# Mutating a nanobody against a Myxococcia dehydrogenase

A phenylalanine on a helix marked the site, its aromatic ring lying among methionine, valine and proline side chains, with acidic residues nearby. The target was an FAD/FMN-containing dehydrogenase from Myxococcia, possibly just one domain of it, and the binder was a nanobody. All structures and binding outcomes described here came from computation, and none was measured.

Target sequence: MRWILLAAGPALLVALAAGGEPLAIGDRLEPVGLEDQHGESHTIDTAVKRLLFSRDMDGGDVLKEAVADQTGESLGALGAVYVADIHEMPGLVARLFAIPAMRKRAYPVLLDRDGTATANLPDEEGKATILVLDGLVLKEAHHLATVEAVRAQLGLAAREAD

Starting nanobody: EVQLQESGGGLVQAGGSLRLSCAASGSISSSDLVGWYRQAPGKQREVVAVIFRRRYTPYVDSVKGRFTISRDNAKNTVYLQMNSLKPEDTAVYYCNVHLGRDDEDQEWGKGTLVTVSS

Computed backbone of the complex, before any changes:
Amino acid sequence: MRWILLAAGPALLVALAAGGEPLAIGDRLEPVGLEDQHGESHTIDTAVKRLLFSRDMDGGDVLKEAVADQTGESLGALGAVYVADIHEMPGLVARLFAIPAMRKRAYPVLLDRDGTATANLPDEEGKATILVLDGLVLKEAHHLATVEAVRAQLGLAAREAD
Amino acid sequence: EVQLQESGGGLVQAGGSLRLSCAASGSISSSDLVGWYRQAPGKQREVVAVIFRRRYTPYVDSVKGRFTISRDNAKNTVYLQMNSLKPEDTAVYYCNVHLGRDDEDQEWGKGTLVTVSS
């Protein structure tokens, strides 16, 4: 019996669980290339300190409001990259409505349209997620339900100016 | 299999209103995406408005503020209220219902003609 070939089967088990186990604290993210809402390519690499992530519309709404006053330059100064998993949105809705609306934002939103690139990122339903990274090693994971909590995690001023 | 039948089309003067109805032969309450589309003479079919998960109801820019999409699951019906109609709204209007998550798992109505005279 060639158990070494069956032990290579754990790699097949990893492939079978393409949505796999979420990354845990101390795990390393693989570098990820994604296009933003303008079709420009970006890489999530060792320069990234914070990953702002949403997997659903409720989490996305929290992030959008929390960083509404930011630009690509100001997010870059925070070491922050904004990523959205929009795979649950029908392609027609994303292409004709959601993505054009994102083009009006003053910062890049990296889009995971099929959900494969971000499948292993931890999240909680209905919440914004901030992943704190050091050399792509996951140091902290914050699942936040409010604009105030997201802004506090980013070191931004409270949004009480309305 | 769900079949869709549109009604409420016709000839209307510019500035007028019409209400389109799309009656489904069975339940559409589980559908996450319903919409209205139109095809003007010599043009490709375009989306007018959709309802995605009853939370997201975007409209194409040319009809915003004039058209309202709605659905009534108890009546298995999708509606399009069209106000302040313009000649460029002249088209065959189709309803569409997605029955699953697969973009290919959808039903179309046969269409209803709307003609807006100047």

Residues are numbered sequentially along each chain, not by an antibody scheme. In the starting model, the nanobody's CDR2 loop laid V50, F52, Y56 and P58 against a hydrophobic patch formed by target M57, M89, P90, V93 and F97. In the same loop, R53 formed a salt bridge with target E88, and R55 with target D58 and D61. Binder L33 in CDR1 and V47 in the framework added further packing.

## 1. Candidate F52P

F52P was expected to hurt badly. The binder's phenylalanine had rested against target M57, M89 and P90, and with proline the nanobody could not be placed reliably. Proline removes the aromatic ring and constrains the backbone, either of which may have unsettled CDR2.

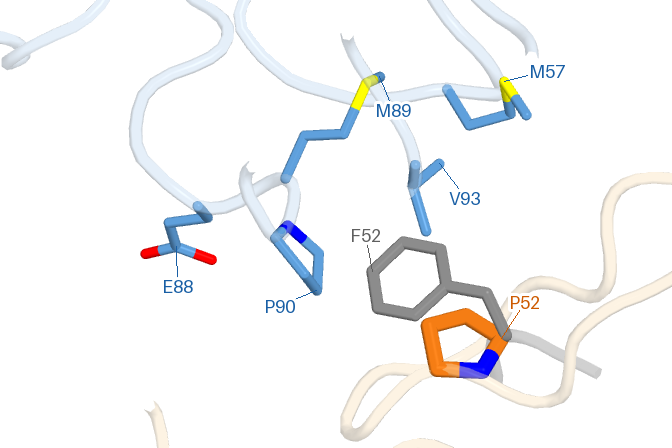
F52P is shown with the old side chain in gray, the new one in orange, and target M57, E88, M89, P90 and V93 in blue. Here and below, any dashes link polar atoms that lie close in one sampled model; the text goes by what most predictions agree on, which may be fewer bonds.

## 2. Candidate Y56N

Y56N, also in CDR2, was expected to hurt severely. Tyrosine had covered target M57, V93 and F97, whereas the asparagine variant had no convincing bound arrangement. A short polar side chain probably lacked the reach and nonpolar surface needed here.

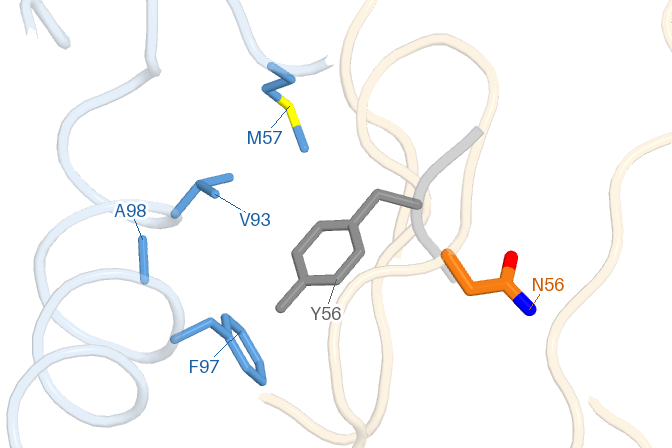
Y56N is shown beside target M57, V93, F97 and A98.

## 3. Candidate L33V, Y56I, Y59V, D103R

Together, L33V, Y56I, Y59V and D103R were expected to hurt greatly. Binder L33 had leaned on target P90 and V93, and Y56 on the hydrophobic patch. Binder Y59 had only grazed target F97, as D103 in CDR3 had grazed target P90 and G91. No dependable complex emerged. Shrinking two packing residues was a plausible cause, but the mutations could not be judged separately.

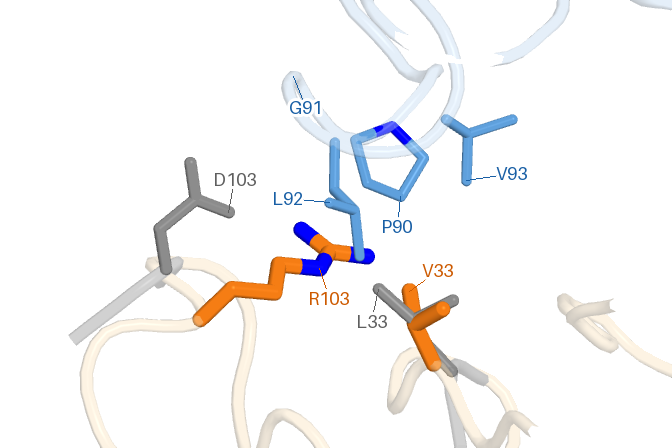
L33V and D103R appear with target P90, G91, L92 and V93.

## 4. Candidate F52D

F52D was expected to do serious harm, so the starting design remained the running best. The ring that had met target M57, M89 and P90 was gone, and the binding position became uncertain. Burying aspartate's charge against nonpolar residues, close to acidic target E88, would probably be costly.

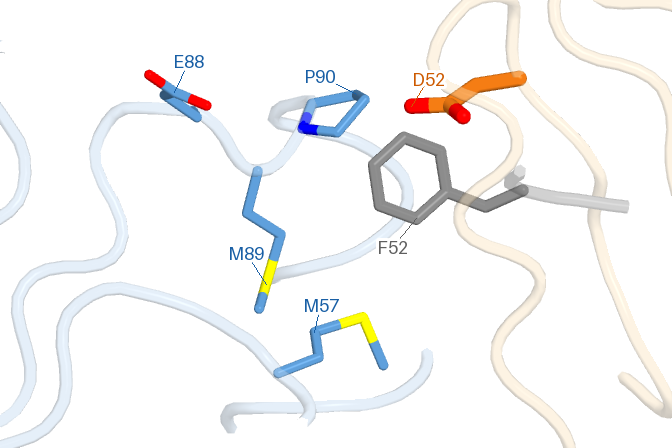
F52D is drawn with target M57, E88, M89 and P90.

## 5. Candidate P58F

P58F was expected to help, and it became the running best. Proline at this CDR2 position had touched only target F97, while phenylalanine reached M57 and V93 too. Its neighbors adjusted: binder L33 and Y56 lost contact with target V93, and Y56 gained a hydrogen bond to target D58. The larger ring seemed to cover the hydrophobic patch more fully.

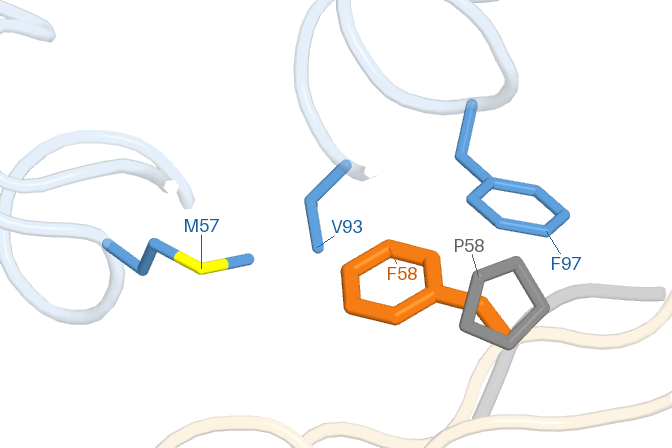
P58F is shown with target M57, V93 and F97.

## 6. Candidate L33S, R55Y, Y59I

Added to the P58F design, L33S, R55Y and Y59I were expected to hurt sharply. Binder L33 had contacted target P90, R55 had paired with target D58, and Y59 had brushed target F97. The variant found no clear seat on the target. Losing a nonpolar contact, a positive charge or both could have been responsible.

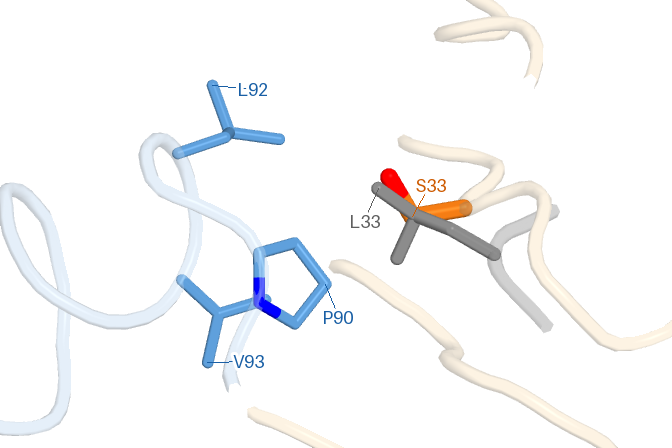
L33S appears beside target P90, L92 and V93.

## 7. Candidate D32I, Y56R, R101V

The combination of D32I, Y56R and R101V was expected to hurt a great deal, and its modelled placement was unreliable. Binder Y56 had touched target M57 and hydrogen-bonded to D58, while D32 in CDR1 and R101 in CDR3 had made no lasting contact. That made position 56 the obvious suspect, but a grouped change could not establish blame.

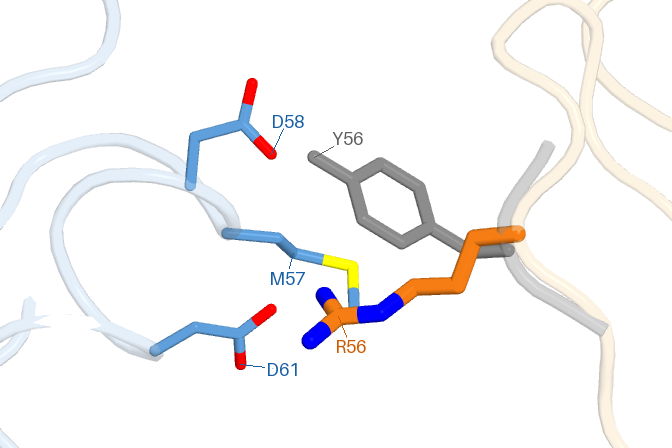
Y56R is shown near target M57, D58 and D61, with the variant overlaid on the earlier design's pose.

## 8. Candidate Y56R

On its own, Y56R was expected to make little difference, and it was not kept. Arginine preserved the packing against target M57, hydrogen-bonded to that residue's backbone, and formed salt bridges with target D58 and D61. Its long stem and charged tip apparently made a fair substitute for tyrosine. New salt bridges need not bring a gain, since charged groups must shed water to form them.

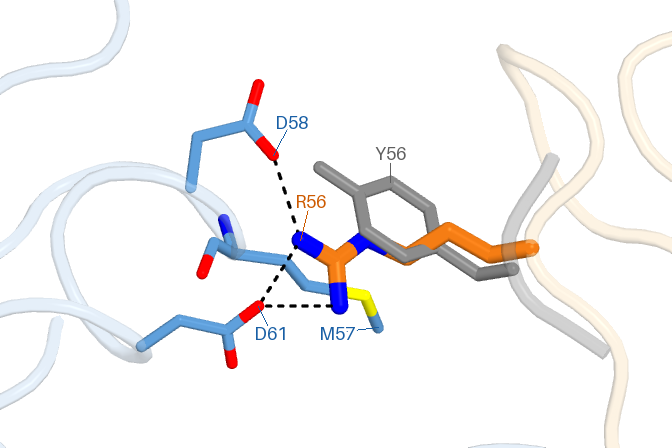
Y56R is drawn with target M57, D58 and D61.

## 9. Candidate L33Y, R55L, Y56E, F58L

L33Y, R55L, Y56E and F58L were jointly expected to hurt severely. No trustworthy complex was obtained. Binder R55 and Y56 had both engaged target D58, so removing a positive charge and adding a negative one may have caused repulsion. The candidate also enlarged the side chain facing target P90 and removed the ring covering target M57, V93 and F97, leaving several possible causes.

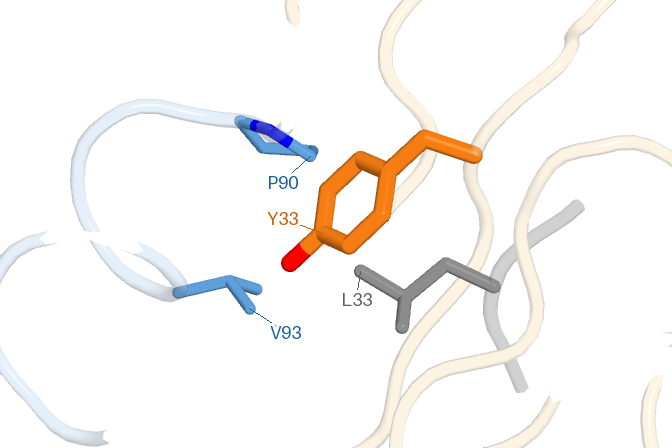
L33Y is shown beside target P90 and V93.

## 10. Candidate R101V

R101V alone was expected to hurt badly. The CDR3 arginine had held no steady contact, and valine merely skimmed target E88 and P90. The contacts did not explain so large a loss.

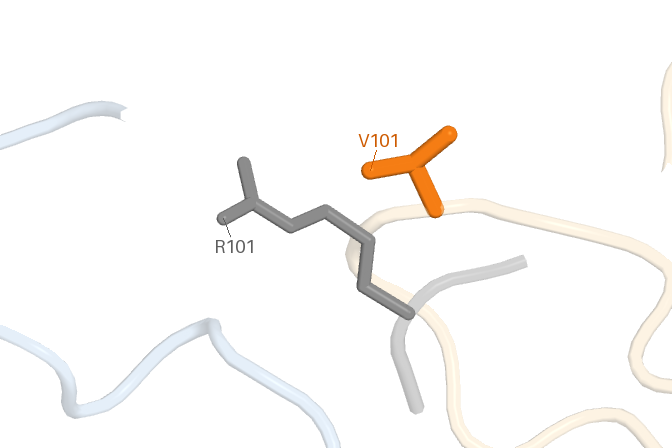
R101V is shown with the old binder overlaid on the new pose and no target residue near enough to draw.

## 11. Candidate F52L, R55G, F58N

As a set, F52L, R55G and F58N were expected to do great harm. The two binder rings had spanned target M57, M89, P90, V93 and F97, and R55 had paired with target D58. Without them the nanobody had no well-defined position. Reduced hydrophobic cover, lost charge and a more flexible CDR2 could each have contributed.

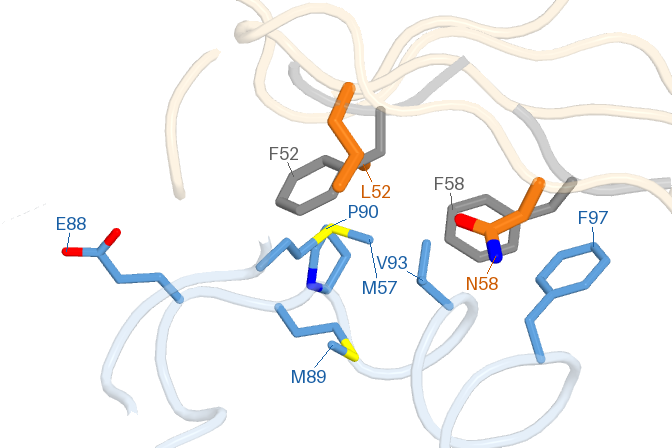
F52L and F58N appear with target M57, E88, M89, P90, V93 and F97.

## 12. Candidate Y56I

Y56I was expected to hurt greatly. Isoleucine still touched target M57 but could not hydrogen-bond to D58. Binder R55 also lost its salt bridge to target D58, and binder F58 lost target M57, although L33 regained target V93. Position 56 seemed to need both length and a polar tip, which tyrosine and arginine offered and isoleucine and asparagine did not.

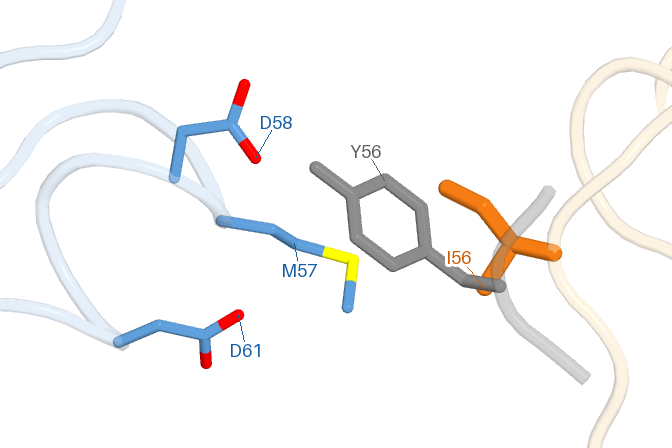
Y56I is drawn beside target M57, D58 and D61.

## 13. Candidate F52L, Y56R, H98Q, R101V

Together, F52L, Y56R, H98Q and R101V were expected to help, and all four joined P58F in the running best. Binder L52 kept target M57 and P90 but gave up M89. Binder R56 stayed against target M57 and formed salt bridges with D58 and D61. Positions 98 and 101 in CDR3 made no stable contact before or after.

The surrounding charge pairs shifted as well. Binder R54 gained target E125, while R53 lost target E88 and R55 lost target D58. Since Y56R alone had been neutral and R101V alone very harmful, the effects may have depended on one another, and no single mutation could be credited.

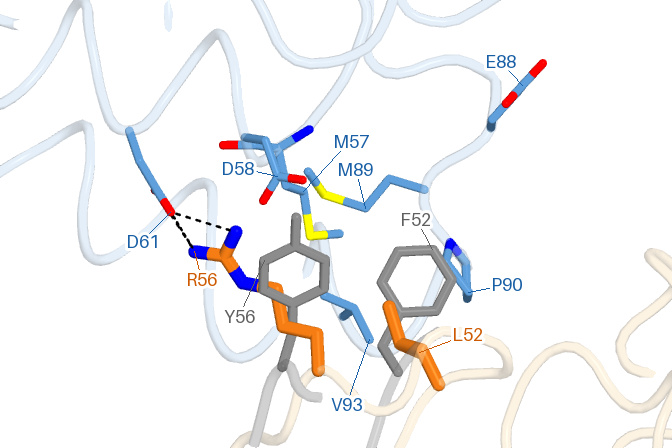
F52L and Y56R are shown with target M57, D58, D61, E88, M89, P90 and V93.

## 14. Candidate S30G

S30G was expected neither to help nor to hurt, and the running best kept its serine. Neither residue at this CDR1 position engaged the target consistently, which fitted the lack of change.

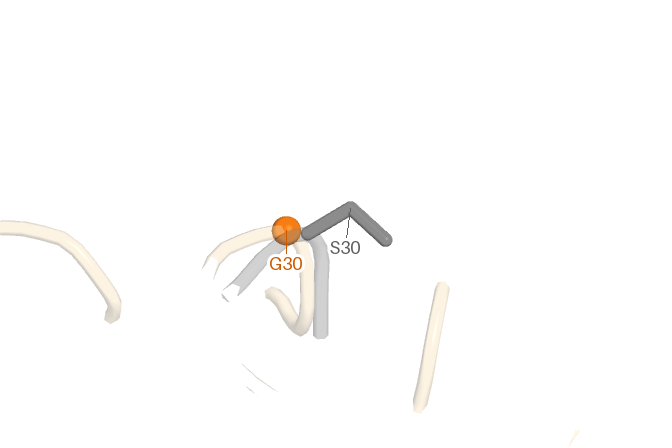
S30G is shown with no target residue close enough to draw.

## 15. Candidate V34T, R54K, L99F

V34T, R54K and L99F were expected to help as a group, and they were carried forward. In CDR2, lysine maintained the salt bridge that arginine had made with target E125. Positions 34 in CDR1 and 99 in CDR3 remained without steady contacts, but binder V101 now settled against target P90. An indirect adjustment of CDR3 was possible, though its source was not isolated.

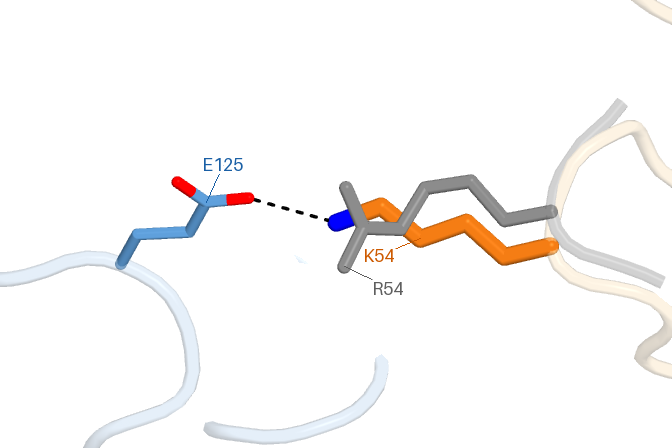
R54K is drawn with target E125.

## The resulting design

Candidate 15 was the best overall, with a confidently modelled interface and far better predicted binding than the start. It carried V34T, F52L, R54K, Y56R, P58F, H98Q, L99F and R101V.

Final nanobody: EVQLQESGGGLVQAGGSLRLSCAASGSISSSDLTGWYRQAPGKQREVVAVILRKRRTFYVDSVKGRFTISRDNAKNTVYLQMNSLKPEDTAVYYCNVQFGVDDEDQEWGKGTLVTVSS

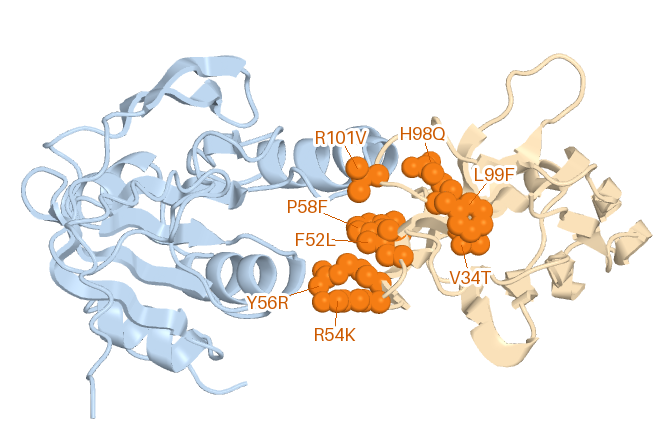
The whole complex shows the target in pale blue and the binder in pale orange, with side chains that differ from the start as orange spheres.

## What this target wanted from a binder

The predictions favored a hydrophobic center built on CDR2. An aromatic ring at binder position 58, spanning target M57, V93 and F97, was the only gain traced to one mutation. Position 52 suited a sizeable nonpolar residue against target M57 and P90, either phenylalanine or, in the final combination, leucine.

Around that center, binder L33 met target P90 and L92, while framework Y37, V47 and V60 met target L92, L96 and F97 respectively. Binder V101 lay against target E88, M89 and P90 and shared a backbone hydrogen bond with G91, but this valine was favored only alongside certain other mutations.

At the acidic edge, the models preferred a long side chain at position 56, tyrosine or arginine, that could touch target M57 and bond with D58. The best designs also paired a positive residue at position 54 with target E125.

The predictions argued against proline or aspartate at position 52, and against asparagine or isoleucine at 56. Replacing binder L33, R55 or F58 also fared poorly, but only grouped mutations tested this, so that warning was less certain.